# Tuning a minibinder against endoribonuclease YbeY

The starting design is a helical, 90-residue minibinder set against the strands of its target, endoribonuclease YbeY from a Dehalococcoidia bacterium.

Target sequence: MPGYTVGIRFETEPGLLDADGLASLVETVLEAEEAPDGSVVGILFTDDEGIRAYNQQYRGIDAATDVLSFEMGNDEAFAGDDANELGDIVVSLESALRQAQAHSWTLQQEVAHLVVHATLHLCGHDHEESPEAEGAMRAREERYLGPLANVHS

Starting design: EEEEEAYNFKNKKDIKEELRFLLMELRGGRFDEDSMERARAVIRAMIKLAEDEETRETAREKLAEAERLSAEDDGKEIAKLIVELLKLLR

The predicted pose of the binder on its target:
């Protein structure tokens, strides 16, 4: 039985987020996607300033974003033996809140969407290249998010 | 009499989680001396929880290395140390 570790930490005020619910959601995705046994995922919640720093430090891009995923196996600074590690997720709650308001969603709903999307990327799903790949990614997201995929349902 | 530290790492899961976040602090440029002390505490917990002498001795060696490192100057060496600790826990 795979023993996944999903840790959540905050560098900013968490608001009304259900961190345990988010961790359970990510574990569900990892299990369904058959992530390697013992996989460890860290999720850090920060603000725009914080995620900008991570983006600059890790990817060399001096810009804020809503979510970053750091694939351990593709980090050449830690080359070779790290190929089996999934990686980590950083989310700006500041960006997530703005996007939630634009979507007429709660913060919890927006963050759930962001972390599922990021987790699927860590599992190797990167589908910007074709309509078929994007459709498959969206279908996987709907499986995990259900009602959150349909704002007006 | 058990010496329960301020850092209550009960198992490998707690330790792996902390190591991931310490590495994220390094990657984000937020790793400071408090972070370094948490890293040292993690290694002390690994020594206490080690199931065999080879793992325990390796962890002791890593603690000695960590005692000589500075959050300000040694970020790359610290990142390598954290990755090695994660591998030791696989």

Every structure and binding verdict here is predicted, and none is measured.

The binder's second helix supplies most of the interface. Its Phe21 and Met24 lie across the target's strands near Gly7 and Gly42, while its Glu18 pairs with target Arg9 and its Arg20 and Arg27 with target Asp88. Helix 5 meets target Phe78 and the acidic residues nearby. This design is the first incumbent, and each mutant is built on the incumbent of the moment.

## K13R + R38Y

Binder Lys13, in helix 2, rests on target Thr5, and binder Arg38, in helix 3, sits near the like charge of target Arg9. Predicted binding is weaker, and the mutant has no reliable placement. Removing a possible repulsion is not enough, though either change could be responsible.

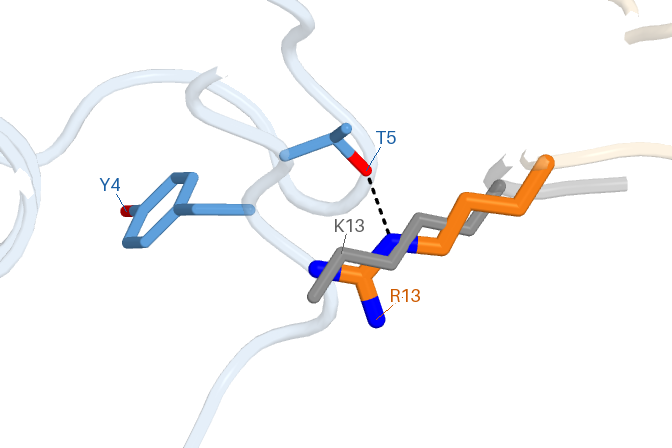
K13R beside target Tyr4 and Thr5, with the old side chain gray, the new one orange and target residues blue. The close-ups each come from a single predicted structure, whose polar contacts are dashed; only those that persist from model to model count as bonds in the text.

## R20Q + R27L

Both helix 2 arginines form salt bridges with target Asp88. The first also touches target Val40, and the second target Tyr58, Asp75 and Phe78. The mutant scores below the incumbent, and its position is uncertain. Losing both positive charges beside an acidic patch may be the cost.

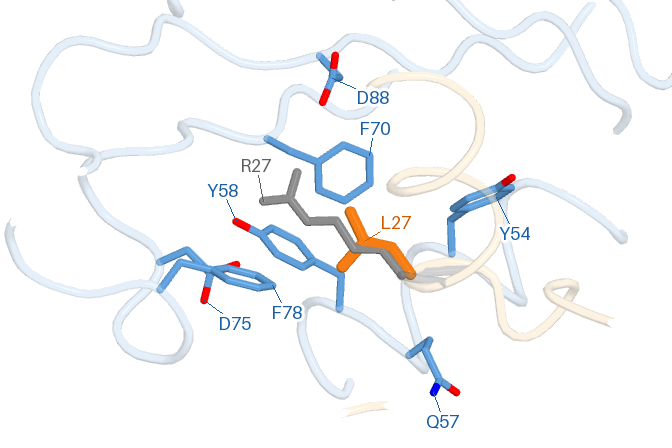
R27L, laid onto the incumbent's pose, near target Tyr58, Asp75, Phe78 and Asp88.

## R20T + G28A + V83A

Binder Arg20 contacts target Val40 and Asp88, binder Gly28 grazes the target helix around Tyr54, and binder Val83, in helix 5, leans on target Phe78. Predicted binding is about level, so the incumbent stays.

In a shifted pose, binder Thr20 keeps target Val40, and the new alanines meet target Tyr54 and Phe78. The salt bridge from position 20 is gone, which suggests it is dispensable or offset by new packing.

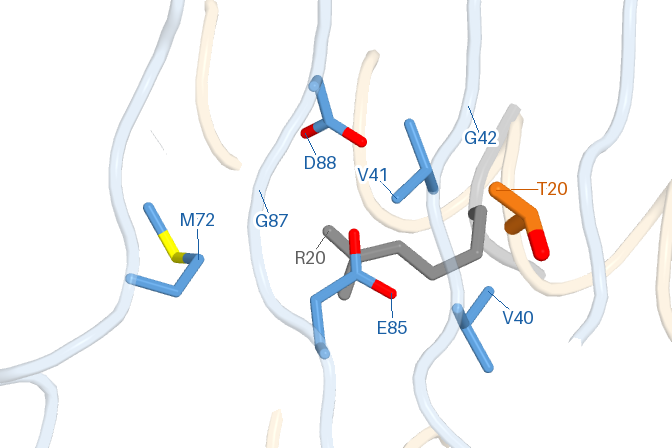
R20T near target Val40, Gly87 and Asp88.

## F21L + R30K

Binder Phe21 covers target Gly7, Ile8, Arg9, Gly42 and Ile43. Arg30, in a binder loop, pairs with target Glu11 and lies against target Tyr54. This mutant is a poorer predicted binder, with no dependable docking. Leucine may cover the glycine-lined surface less well than a flat ring, but its effect is not separated from the lysine's.

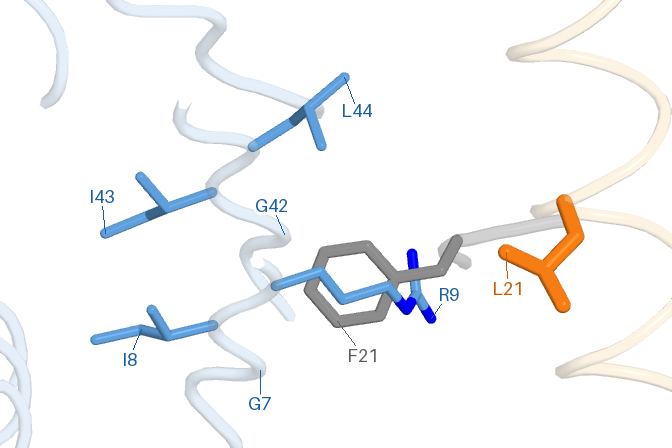
F21L over target Gly7, Arg9, Gly42 and Leu44.

## M24F + R30V

Binder Met24 fits against target Gly42, Leu44 and Asp88, while binder Arg30 holds target Glu11 and Tyr54. Together the changes are predicted to diminish binding, and no convincing complex emerges. A rigid ring may not fit where methionine bends, and valine cannot supply the loop's salt bridge.

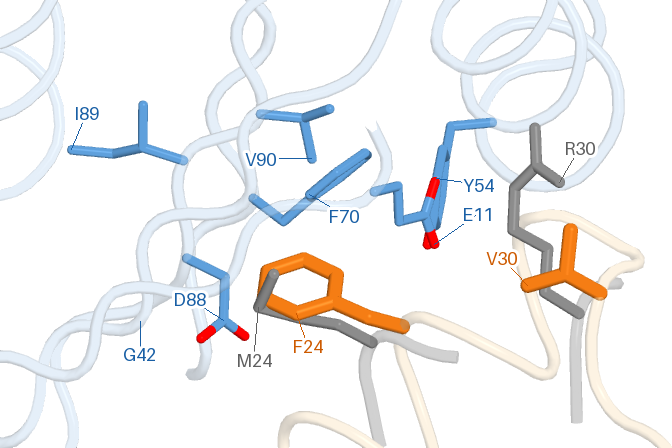
M24F + R30V with target Glu11, Gly42, Tyr54 and Asp88.

## L23I + R27Q + A79P

Binder Leu23, Arg27 and, from helix 5, Ala79 all touch target Phe78, and the arginine also bridges to target Asp75 and Asp88. The mutant scores about even with the incumbent and is not kept.

All three replacements retain target Phe78. Binder Ile23 adds target Met72, and binder Gln27 meets target Phe70 and hydrogen-bonds to target Asp75. These gains plausibly balance the lost charge pairs.

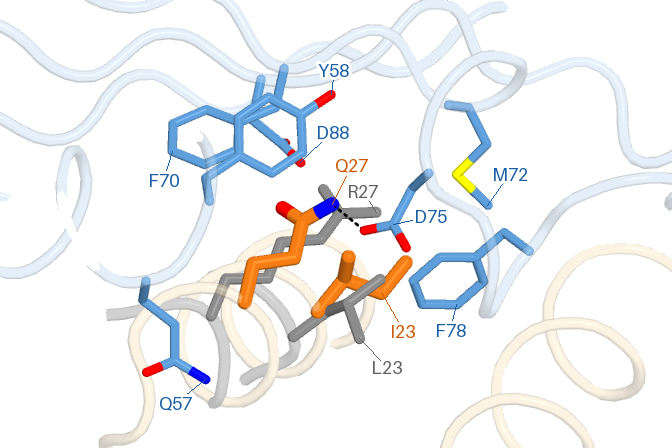
L23I + R27Q among target Phe70, Met72, Asp75 and Phe78.

## E18L + R20M

In helix 2, Glu18 pairs with target Arg9 and Arg20 with target Asp88. With both made hydrophobic, predicted binding is weaker and the pose is unresolved. The two salt bridges may help align the helix, although this mutant alone cannot say which matters more.

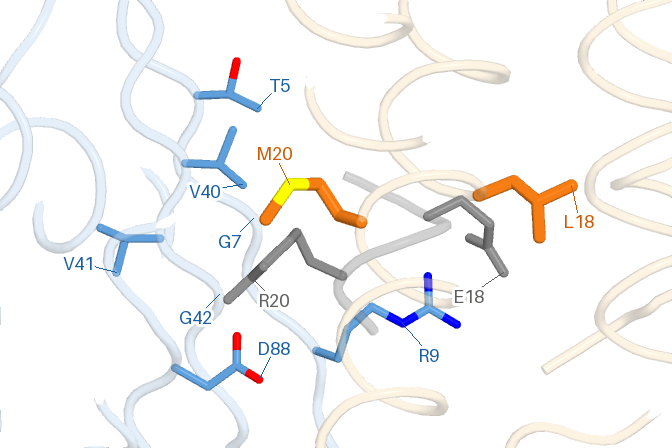
E18L + R20M near target Arg9, Val40 and Asp88.

## E17R + F21Y + A79V

Binder Glu17 lies on target Thr5 and Gly7, binder Phe21 on the adjoining strand surface, and binder Ala79 on target Phe78. The mutant scores below the incumbent and cannot be placed with confidence. Possible causes are a tyrosine hydroxyl buried without a partner and extra positive charge near target Arg9.

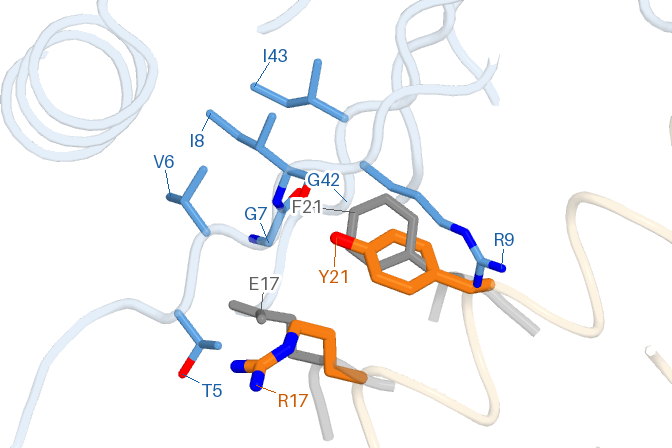
E17R + F21Y over target Thr5, Gly7, Arg9 and Gly42.

## E17I + R20M

Binder Glu17 touches target Thr5 and Gly7 without forming a salt bridge, while binder Arg20 contacts target Val40 and Asp88. Predicted binding is stronger, and this mutant becomes the incumbent.

Binder Ile17 keeps the same partners, binder Met20 lies on target Val40 and Gly87, and binder Phe21 gains target Leu44. Isoleucine is probably easier to bury here than a carboxylate. Since R20M also appears in the unsuccessful pairing with E18L, the contrast points to the value of gaining Ile17, keeping Glu18, or both.

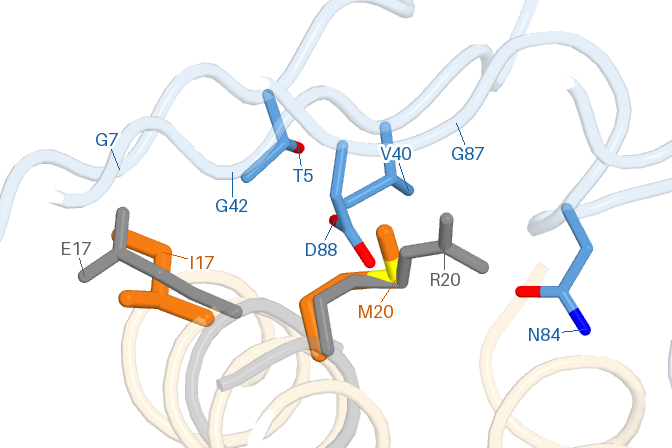
E17I + R20M against target Thr5, Gly7, Val40 and Gly87.

## M20P + R27S

Binder Met20 sits on target Val40 and Gly87, and binder Arg27 now only brushes target Gln57 and Tyr58. The mutant is a far poorer predicted binder, without a trustworthy pose. Proline is the likelier culprit, because it lacks the backbone hydrogen-bond donor that the middle of a helix needs.

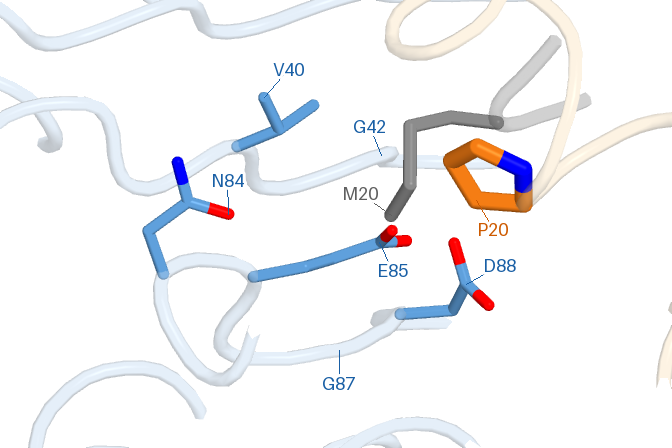
M20P beside target Val40, Gly87 and Asp88.

## R27Q + A79K

Binder Arg27 skims target Gln57 and Tyr58, and binder Ala79 has no consistent partner in this incumbent. The pair is predicted to boost binding, and both changes carry forward.

Binder Lys79 forms a salt bridge with target Asp75, while Gln27 stays at the fringe. Binder Met24 gains target Phe70 and binder Leu86 gains target Phe78, though some strand packing is lost. The new charge pair is a plausible cause, but it is not tested alone.

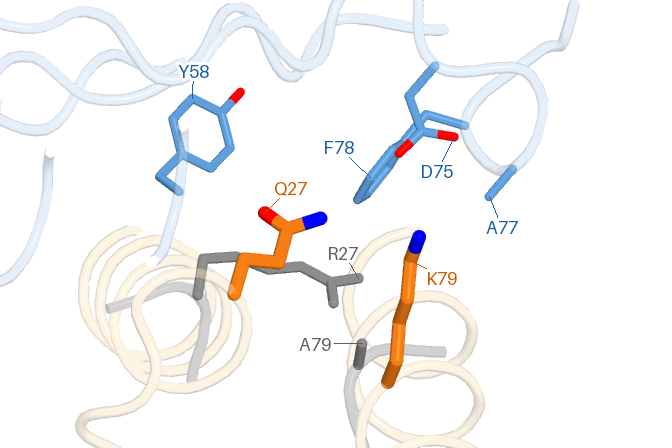
R27Q + A79K with target Tyr58, Asp75 and Phe78.

## L23M + Q27R

Binder Leu23 nestles against target Met72 and Phe78, and binder Gln27 lightly contacts target Gln57, Tyr58 and Asp75. This mutant scores below the incumbent.

Binder Arg27 bridges to target Asp88 and meets target Tyr58 and Phe70. However, binder Met24 loses target Phe70, and binder positions 23 and 86 both lose target Phe78. The salt bridge may not repay the lost packing.

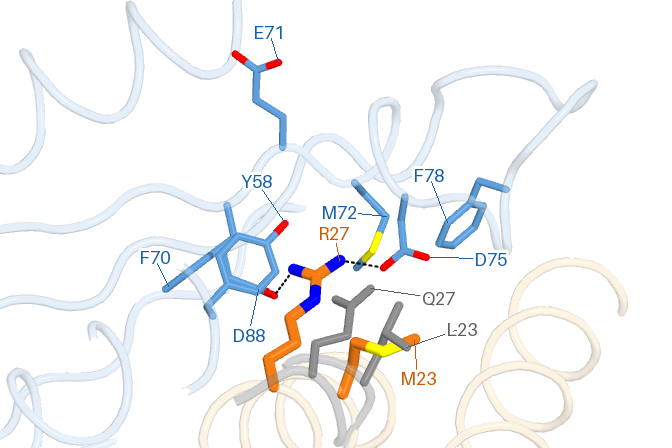
L23M + Q27R among target Tyr58, Phe70, Met72, Phe78 and Asp88.

## Q27R + G28A

Binder Gln27 and Gly28 make only glancing contacts, the glycine with target Ala53, Tyr54, Gln57 and Phe70. Predicted binding is much weaker.

Binder Arg27 hydrogen-bonds to target Tyr58 and pairs with target Asp88, and binder Ala28 meets target Tyr54. Binder Met24 again loses target Phe70. Two enlarged neighbors may crowd this end of the helix, but the contacts do not explain so large a drop.

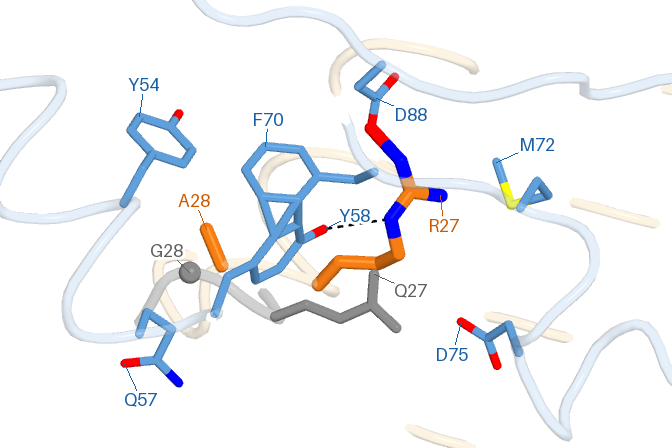
Q27R + G28A near target Tyr54, Tyr58, Phe70 and Asp88.

## I17V + E18Q + F21D

Binder Ile17 spans target Thr5 to Gly7, binder Glu18 pairs with target Arg9, and binder Phe21 covers target Arg9 and Gly42 to Leu44. The changes are predicted to diminish binding sharply, leaving no credible pose. Replacing the central ring with a small charged group probably does most harm, though the smaller valine and neutralized glutamate may contribute.

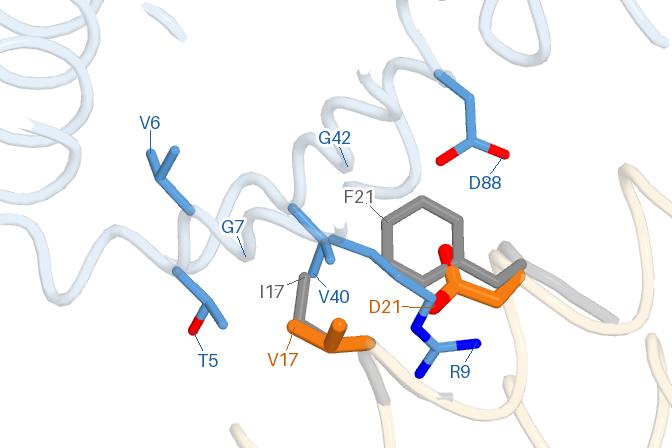
I17V + F21D, laid onto the incumbent's pose, over target Thr5, Gly7, Arg9 and Gly42.

## M20A + L23M + T58I

Binder Met20 contacts target Val40, Met72, Glu85 and Gly87, and binder Leu23 contacts target Met72 and Phe78. Thr58, in binder helix 4, has no regular target partner. The mutant is a better predicted binder and takes over as incumbent.

Binder Ala20 hardly reaches the target, and Ile58 still has no steady contact. Binder Met23 keeps both partners and adds target Leu86, which the binder's own Leu86 now also touches. A small residue at 20 may make room for this packing, which would fit L23M faring worse in the earlier mutant with Met20 and Arg27. None of the three changes is isolated.

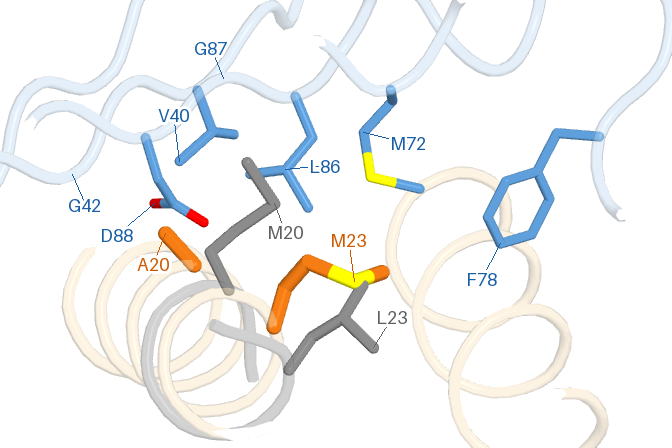
M20A + L23M with target Val40, Met72, Phe78 and Leu86.

## Q27R + A64V + L86M

Binder Gln27 now rests on target Tyr58 and Phe70, binder Leu86 meets target Leu86, and Ala64, in binder helix 4, makes no lasting target contact. Predicted binding is weaker, so the incumbent stands.

Binder Arg27 bridges to target Asp75 and Asp88, and binder Met86 moves to target Phe78 and Glu85. Binder Met23 loses target Met72 and Leu86. Once more, charge pairs seem to come at the expense of hydrophobic packing.

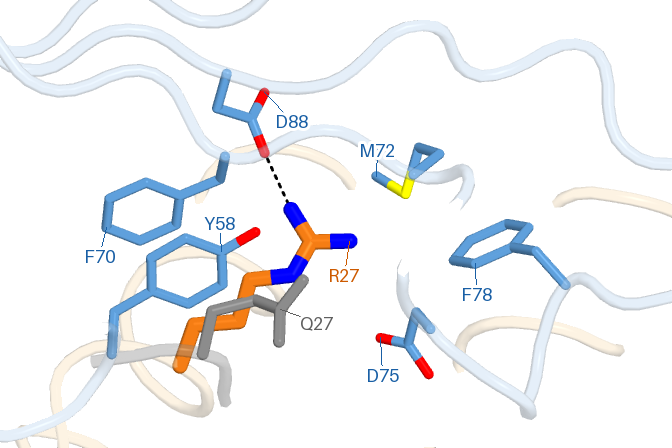
Q27R among target Tyr58, Phe70, Asp75 and Asp88.

## The resulting design

The best design carries E17I + R20A + L23M + R27Q + T58I + A79K. It scores far above the start, and its interface is confidently predicted.

Final design: EEEEEAYNFKNKKDIKIELAFLMMELQGGRFDEDSMERARAVIRAMIKLAEDEETREIAREKLAEAERLSAEDDGKEIKKLIVELLKLLR

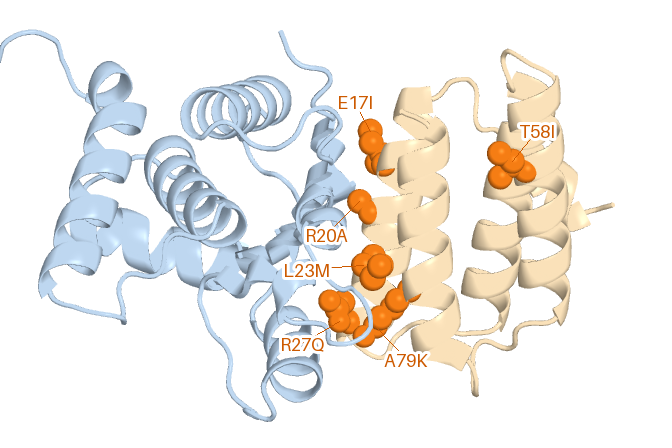
The final complex, with the target pale blue, the binder pale orange and side chains that differ from the start as orange spheres.

## What YbeY wants from a binder

The predictions favor a helix with a hydrophobic face on the target's strands. Binder Ile17 covers target Thr5 and Gly7, the flat ring of binder Phe21 lies over target Gly7 and Gly42, and flexible binder Met24 reaches target Leu44 and Val90. Beside these, binder Met23, accompanied by a small residue at 20, engages target Met72, Phe78 and Leu86, with support from binder Val83 and Leu86.

Charge pairs are favored around that core: binder Glu18 with target Arg9, binder Arg30 with target Glu11, binder Lys79 with target Asp75, and binder Arg90 with target Glu85. At binder position 27, neutral glutamine is preferred in the later designs, since every mutant restoring arginine is a poorer predicted binder despite gaining a salt bridge.

The predictions also argue against replacing binder Phe21, putting proline within helix 2, or trading hydrophobic packing for extra polar contacts. Because every mutant combines changes, these preferences remain inferences about the individual positions.